Interviewer: A proline sits beside a leucine in a loop of ferrous iron transport protein A, giving the site a distinctive nonpolar patch. Our starting point is an 85-residue minibinder.

Target: MTTSDISKSNTQTITTLDVLPPNHRGTITCVHGAGAFKKRILGMGIVAGTEIETVRSAPLGDPVEYRLKGYCLSLRKSEAKLIEINNVTEIK

Starting binder: GPSEEERIERSARFALEQFKTRVEGKDLSPEERRREIKKVAKARRNNPNYRFDLRMFLKYFPNQPISPSEREIYNQVKEIYKELQ

How do they meet?

Designer: The structures and binding effects here are all computed, not measured. That proline, the target's Pro59, touches the binder's Gln18, Ala43, Arg44 and Tyr50. Beside the loop, target strands present Arg56, Glu65, Cys72 and Ser74, mostly to the binder's first helix.

Interviewer: The first step makes four changes to the binder: Arg10→Leu, Gln18→Val, Tyr50→Val and Asp53→Glu. What happens?

Designer: Predicted binding is greatly reduced, and the variant has no reliable placement. Originally, Gln18 and Tyr50 hydrogen-bond to the target's backbone, which valine side chains cannot do, and Asp53 forms a salt bridge with its Arg56. No single change can be blamed.

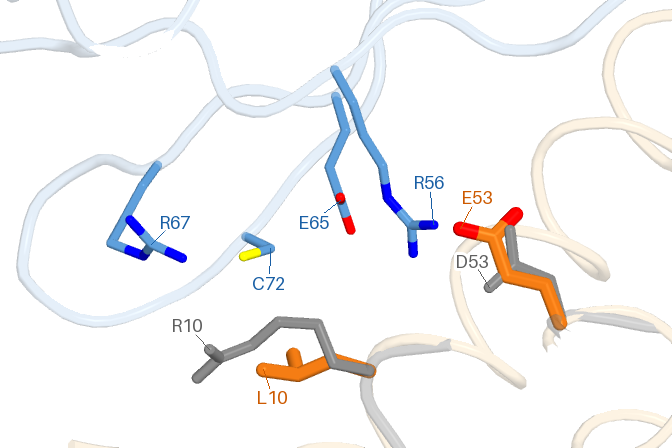
Arg10→Leu and Asp53→Glu on the earlier pose near target Arg56, Glu65, Arg67 and Cys72, with old side chains gray, new ones orange and target residues blue. Only one of the repeated predictions is pictured each time, with dashes for its possible hydrogen bonds; the text counts only contacts that most of the models share.

Interviewer: What about Phe14→Leu, in the first helix?

Designer: It ranks far lower, with its position uncertain. Phe14 lies against the target's Arg56, Ser57, Ala58 and Glu65. Leucine is also hydrophobic, but probably cannot cover that surface as a flat ring does.

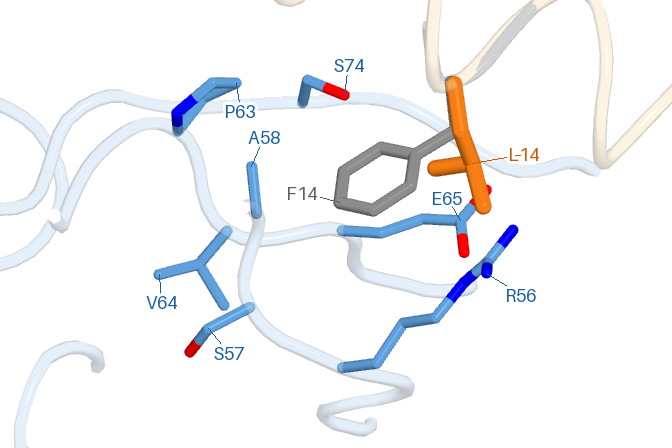
Phe14→Leu on the earlier pose, near target Arg56, Ser57, Ala58 and Glu65.

Interviewer: And Arg10→Gln, a turn earlier in that helix?

Designer: Predicted affinity increases. Arginine touches the target's Cys72 but puts a positive charge near its Arg67. Neutral glutamine keeps the cysteine contact and presumably relieves the repulsion. This becomes the incumbent, the best design so far, on which further changes build.

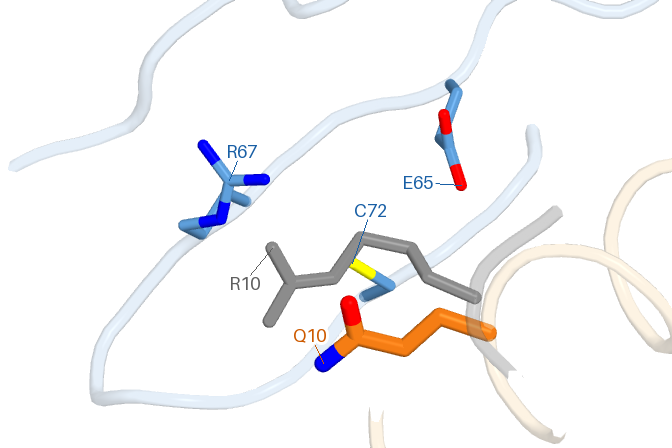
Arg10→Gln near target Glu65, Arg67 and Cys72.

Interviewer: How does Gln18→Leu fare?

Designer: It is expected to be a much weaker binder, and its placement is unclear. From the first helix, Gln18 hydrogen-bonds to the backbone of target Pro59 and Asp62. Leucine may crowd those polar groups while offering them no partner.

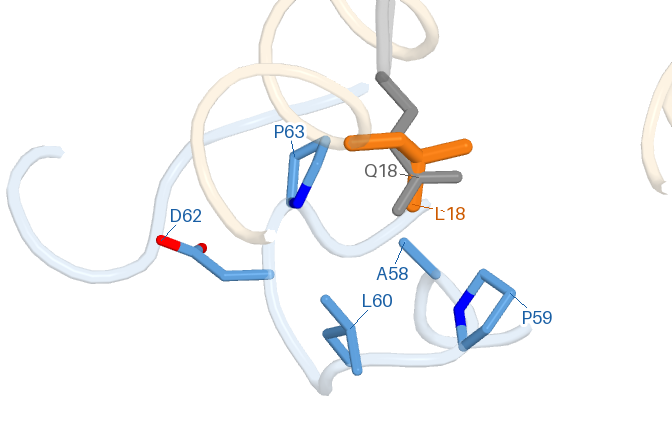
Gln18→Leu beside target Ala58, Pro59, Asp62 and Pro63.

Interviewer: What comes of combining Gln18→Ser, Arg22→Tyr, Pro62→Gly and Gln76→Glu?

Designer: The modelled interface improves, making this the incumbent. Ser18 gives up glutamine's hydrogen bonds and only grazes the loop. However, where Arg22 merely brushed target Leu60, Tyr22 rests against it and hydrogen-bonds to the backbone of Leu60 and Asp62. The binder's Asn49 also gains a backbone hydrogen bond to target Arg56, while binder positions 62 and 76 make no lasting contact. Tyrosine may take over the grip on the loop, but its contribution is not isolated.

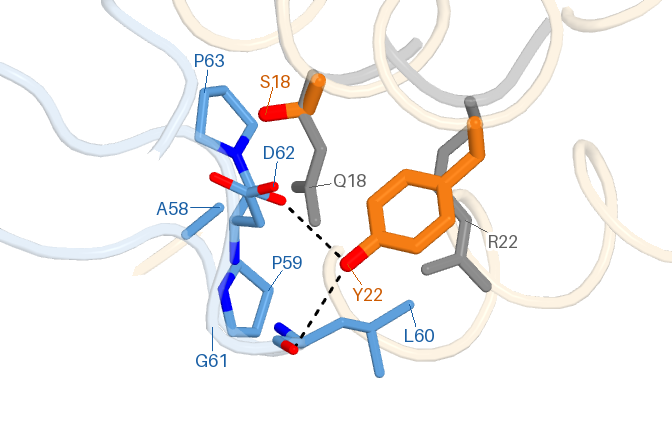
Gln18→Ser and Arg22→Tyr along the target stretch from Ala58 to Pro63.

Interviewer: Next come Gln10→Arg, Phe14→Tyr, Tyr22→Phe and Tyr50→Lys together.

Designer: That variant ranks far below the incumbent and cannot be placed dependably. It restores the positive charge at position 10, adds a hydroxyl to the buried-looking ring at 14, and removes the tyrosine hydroxyls at 22 and 50 that can bond to the target's backbone. Any of these could contribute.

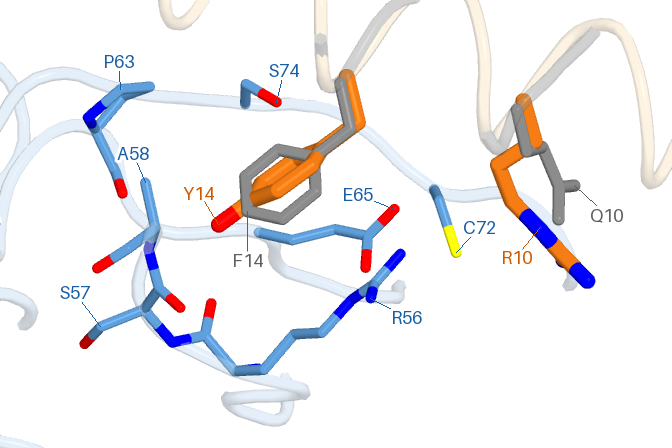
Phe14→Tyr and Gln10→Arg on the earlier pose, near target Arg56, Glu65 and Cys72.

Interviewer: What does Asp53→Tyr do, in the third helix?

Designer: Predicted affinity decreases sharply, and no clear binding arrangement emerges. Aspartate pairs with the target's Arg56. Tyrosine removes that negative charge and adds bulk, and either could be costly.

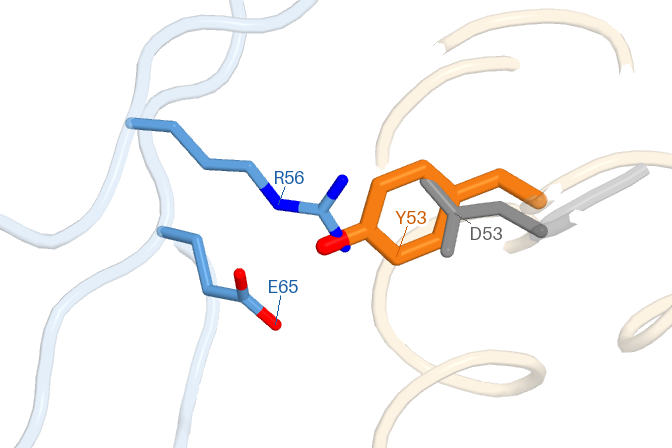
Asp53→Tyr on the earlier pose, near target Arg56 and Glu65.

Interviewer: And Ala43→Phe, in the second helix?

Designer: The modelled interface deteriorates badly, leaving the binder's position in doubt. Ala43 nestles against target Pro59 and Leu60. A ring would suit them chemically, but there is probably little room beyond alanine's methyl group.

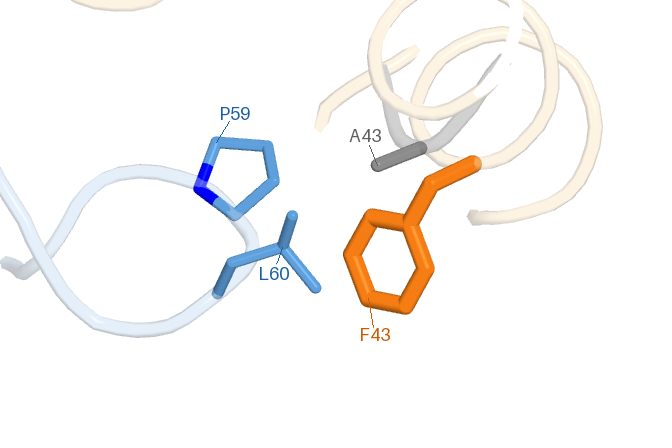
Ala43→Phe beside target Pro59 and Leu60.

Interviewer: What happens with Asp53→Phe?

Designer: It ranks much lower. The ring touches target Arg56 and Pro59, but the salt bridge is gone and the binder shifts. Its first helix gains contacts with target Ala58, Pro59 and Val64, while losing those with Cys72 and Ser74 and the bond from Tyr22 to Asp62. Together with the tyrosine result, this suggests the charge pair helps hold the binder in register.

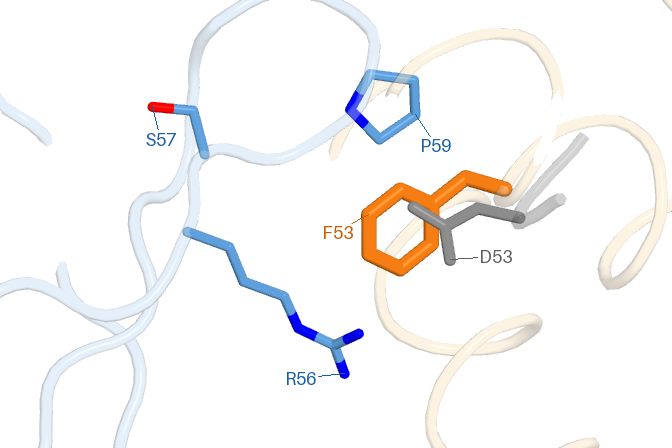
Asp53→Phe near target Arg56, Ser57 and Pro59, with the old binder laid onto the new pose.

Interviewer: How about Phe14→Lys?

Designer: Predicted binding is heavily reduced, with no trustworthy placement. In the incumbent, the ring covers target Arg56, Ala58, Pro63 and Glu65. Lysine might pair with the glutamate, but like leucine it lacks the broad face this position seems to need.

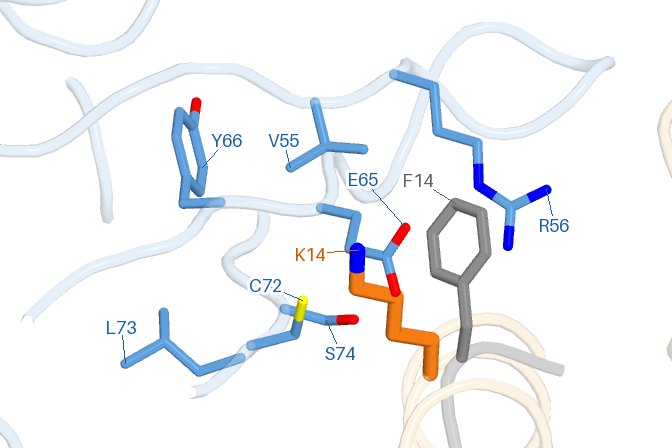
Phe14→Lys on the earlier pose, near target Arg56, Glu65, Cys72 and Ser74.

Interviewer: Take Gln10→Arg, Glu17→Tyr, Lys20→Tyr and Tyr50→Phe as one step.

Designer: Expect a far weaker binder, whose location is unresolved. Before the changes, Glu17 touches target Ser74 and Lys20 only skims Arg76. Phe50 cannot supply a hydroxyl for the backbone of target Ser57, and Arg10 brings back a charge already disfavored. The effects cannot be separated.

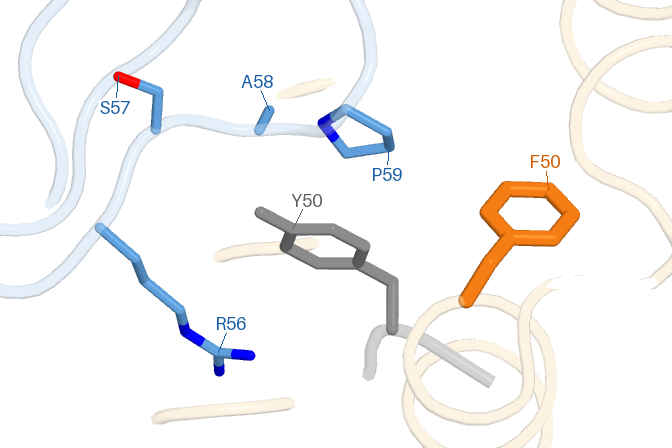
Tyr50→Phe on the earlier pose, beside target Arg56, Ser57, Ala58 and Pro59.

Interviewer: What about Thr21→Tyr, in the first helix?

Designer: This ranks far lower, without a credible arrangement on the target. Thr21 fits among the target's Asp62, Pro63 and Arg76, a space that may be too tight for tyrosine.

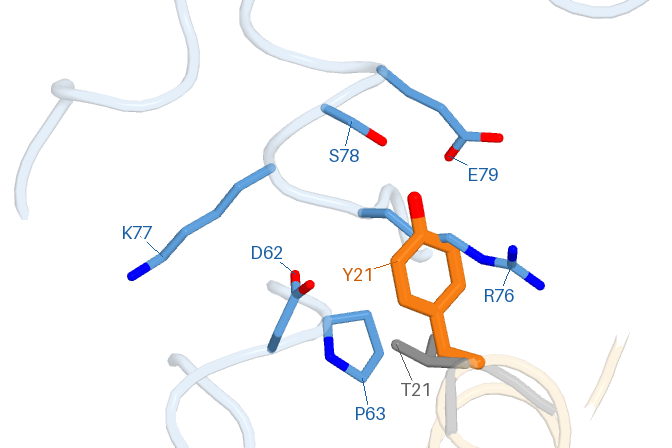
Thr21→Tyr on the earlier pose, near target Asp62, Pro63 and Arg76.

Interviewer: And Arg44→Tyr, in the second helix?

Designer: It is expected to be a stronger binder and becomes the incumbent. Both side chains touch target Pro59, but aromatic rings often stack well against proline, which may be the advantage. The contacts alone do not explain the gain: Phe14 actually loses touch with target Pro63, and Asn49 loses its bond to Arg56.

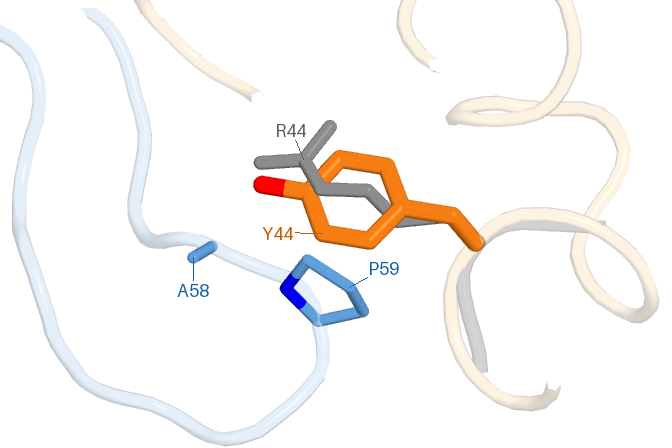
Arg44→Tyr beside target Ala58 and Pro59.

Interviewer: What follows from Tyr44→Asn?

Designer: Predicted affinity decreases steeply, and the placement becomes unreliable. Short, polar asparagine probably cannot cover target Pro59 as tyrosine's ring or arginine's long chain can.

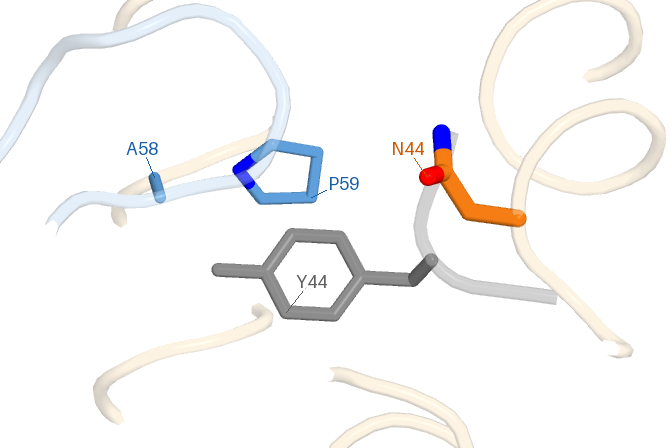
Tyr44→Asn beside target Ala58 and Pro59.

Interviewer: How does Glu17→Tyr do alone, in the first helix?

Designer: Predicted binding is essentially unchanged, so the incumbent stays. Glutamate touches target Ser74. Tyrosine also reaches Pro63, Leu75 and Arg76 and hydrogen-bonds to Arg76 and Glu79, while the binder's Ser18 settles against Pro63. The extra contacts bring no evident benefit, perhaps because a negative charge near target arginines is given up.

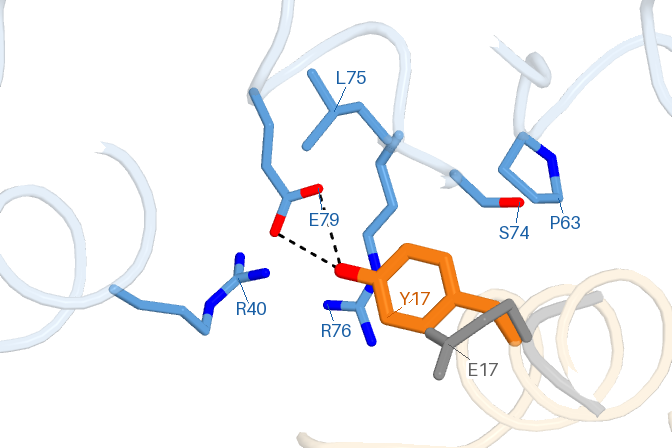
Glu17→Tyr near target Pro63, Ser74, Leu75, Arg76 and Glu79.

Interviewer: What about Phe14→Glu, Glu17→Leu, Glu24→Lys and Ala43→Arg together?

Designer: The modelled interface deteriorates severely, and no dependable position is found. The ring at 14 disappears, and a long side chain enters the close fit at 43. Glu24, in a binder loop, forms a salt bridge with target Arg76, which lysine would tend to repel. All are plausible causes.

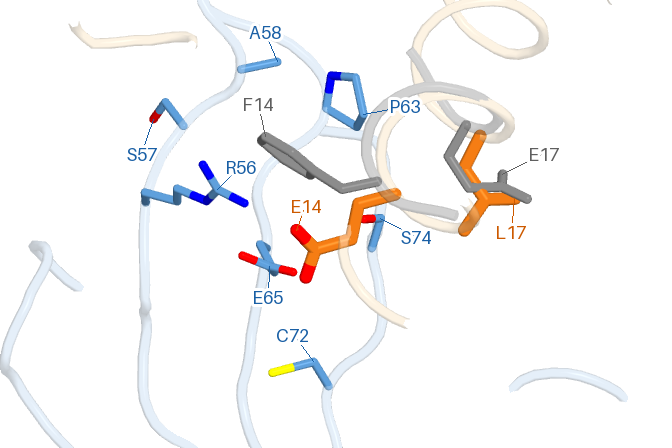
Phe14→Glu and Glu17→Leu on the earlier pose, near target Arg56, Pro63, Glu65 and Ser74.

Interviewer: And Glu17→Arg?

Designer: It ranks lower. Arginine keeps the contact with target Ser74, adds Pro63 and forms a salt bridge with Glu79, but it also approaches the target's Arg40 and Arg76. Repulsion probably outweighs the new pairing, consistent with neutral tyrosine being tolerated here.

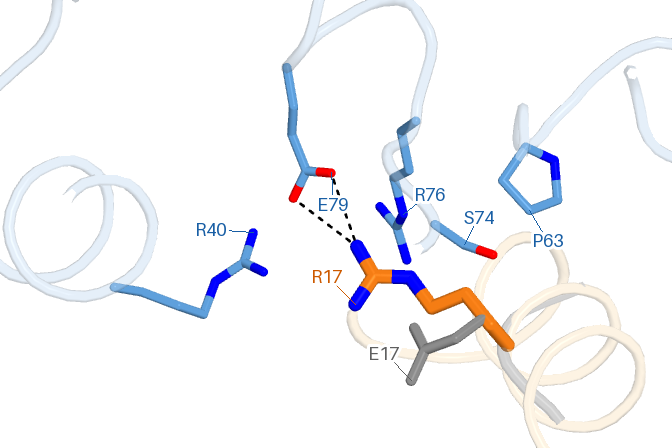
Glu17→Arg among target Arg40, Pro63, Ser74, Arg76 and Glu79.

Interviewer: Which design comes out best overall?

Designer: The one carrying Arg10→Gln, Gln18→Ser, Arg22→Tyr, Arg44→Tyr, Pro62→Gly and Gln76→Glu. It ranks far higher than the start, and its interface is predicted with confidence.

Final binder: GPSEEERIEQSARFALESFKTYVEGKDLSPEERRREIKKVAKAYRNNPNYRFDLRMFLKYFGNQPISPSEREIYNEVKEIYKELQ

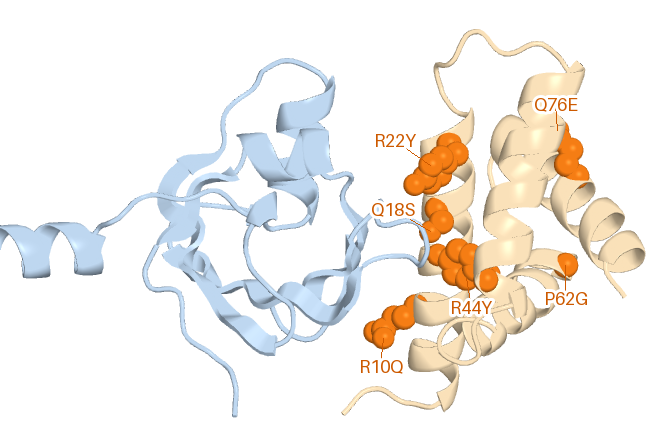
The final complex, with the target pale blue, the binder pale orange and side chains that differ from the start as orange spheres.

Interviewer: So what does this target want from a binder?

Designer: The predictions favor close coverage of its Pro59 and Leu60, using a small residue at binder position 43 and an aromatic one at 44. The best design also has Tyr22 and Tyr50 resting on that loop and bonding to the target's backbone, though neither is tested alone. They favor phenylalanine at 14 across the neighboring strands, and a compact threonine at 21.

For charge, they favor Asp53 opposite target Arg56 and neutral glutamine at 10, with Glu24 retained opposite Arg76. Position 17 accepts glutamate or tyrosine. The things to avoid are arginine at 10 or 17, large rings at 21, 43 or 53, leucine at 18, and giving up the ring at 14 or 44.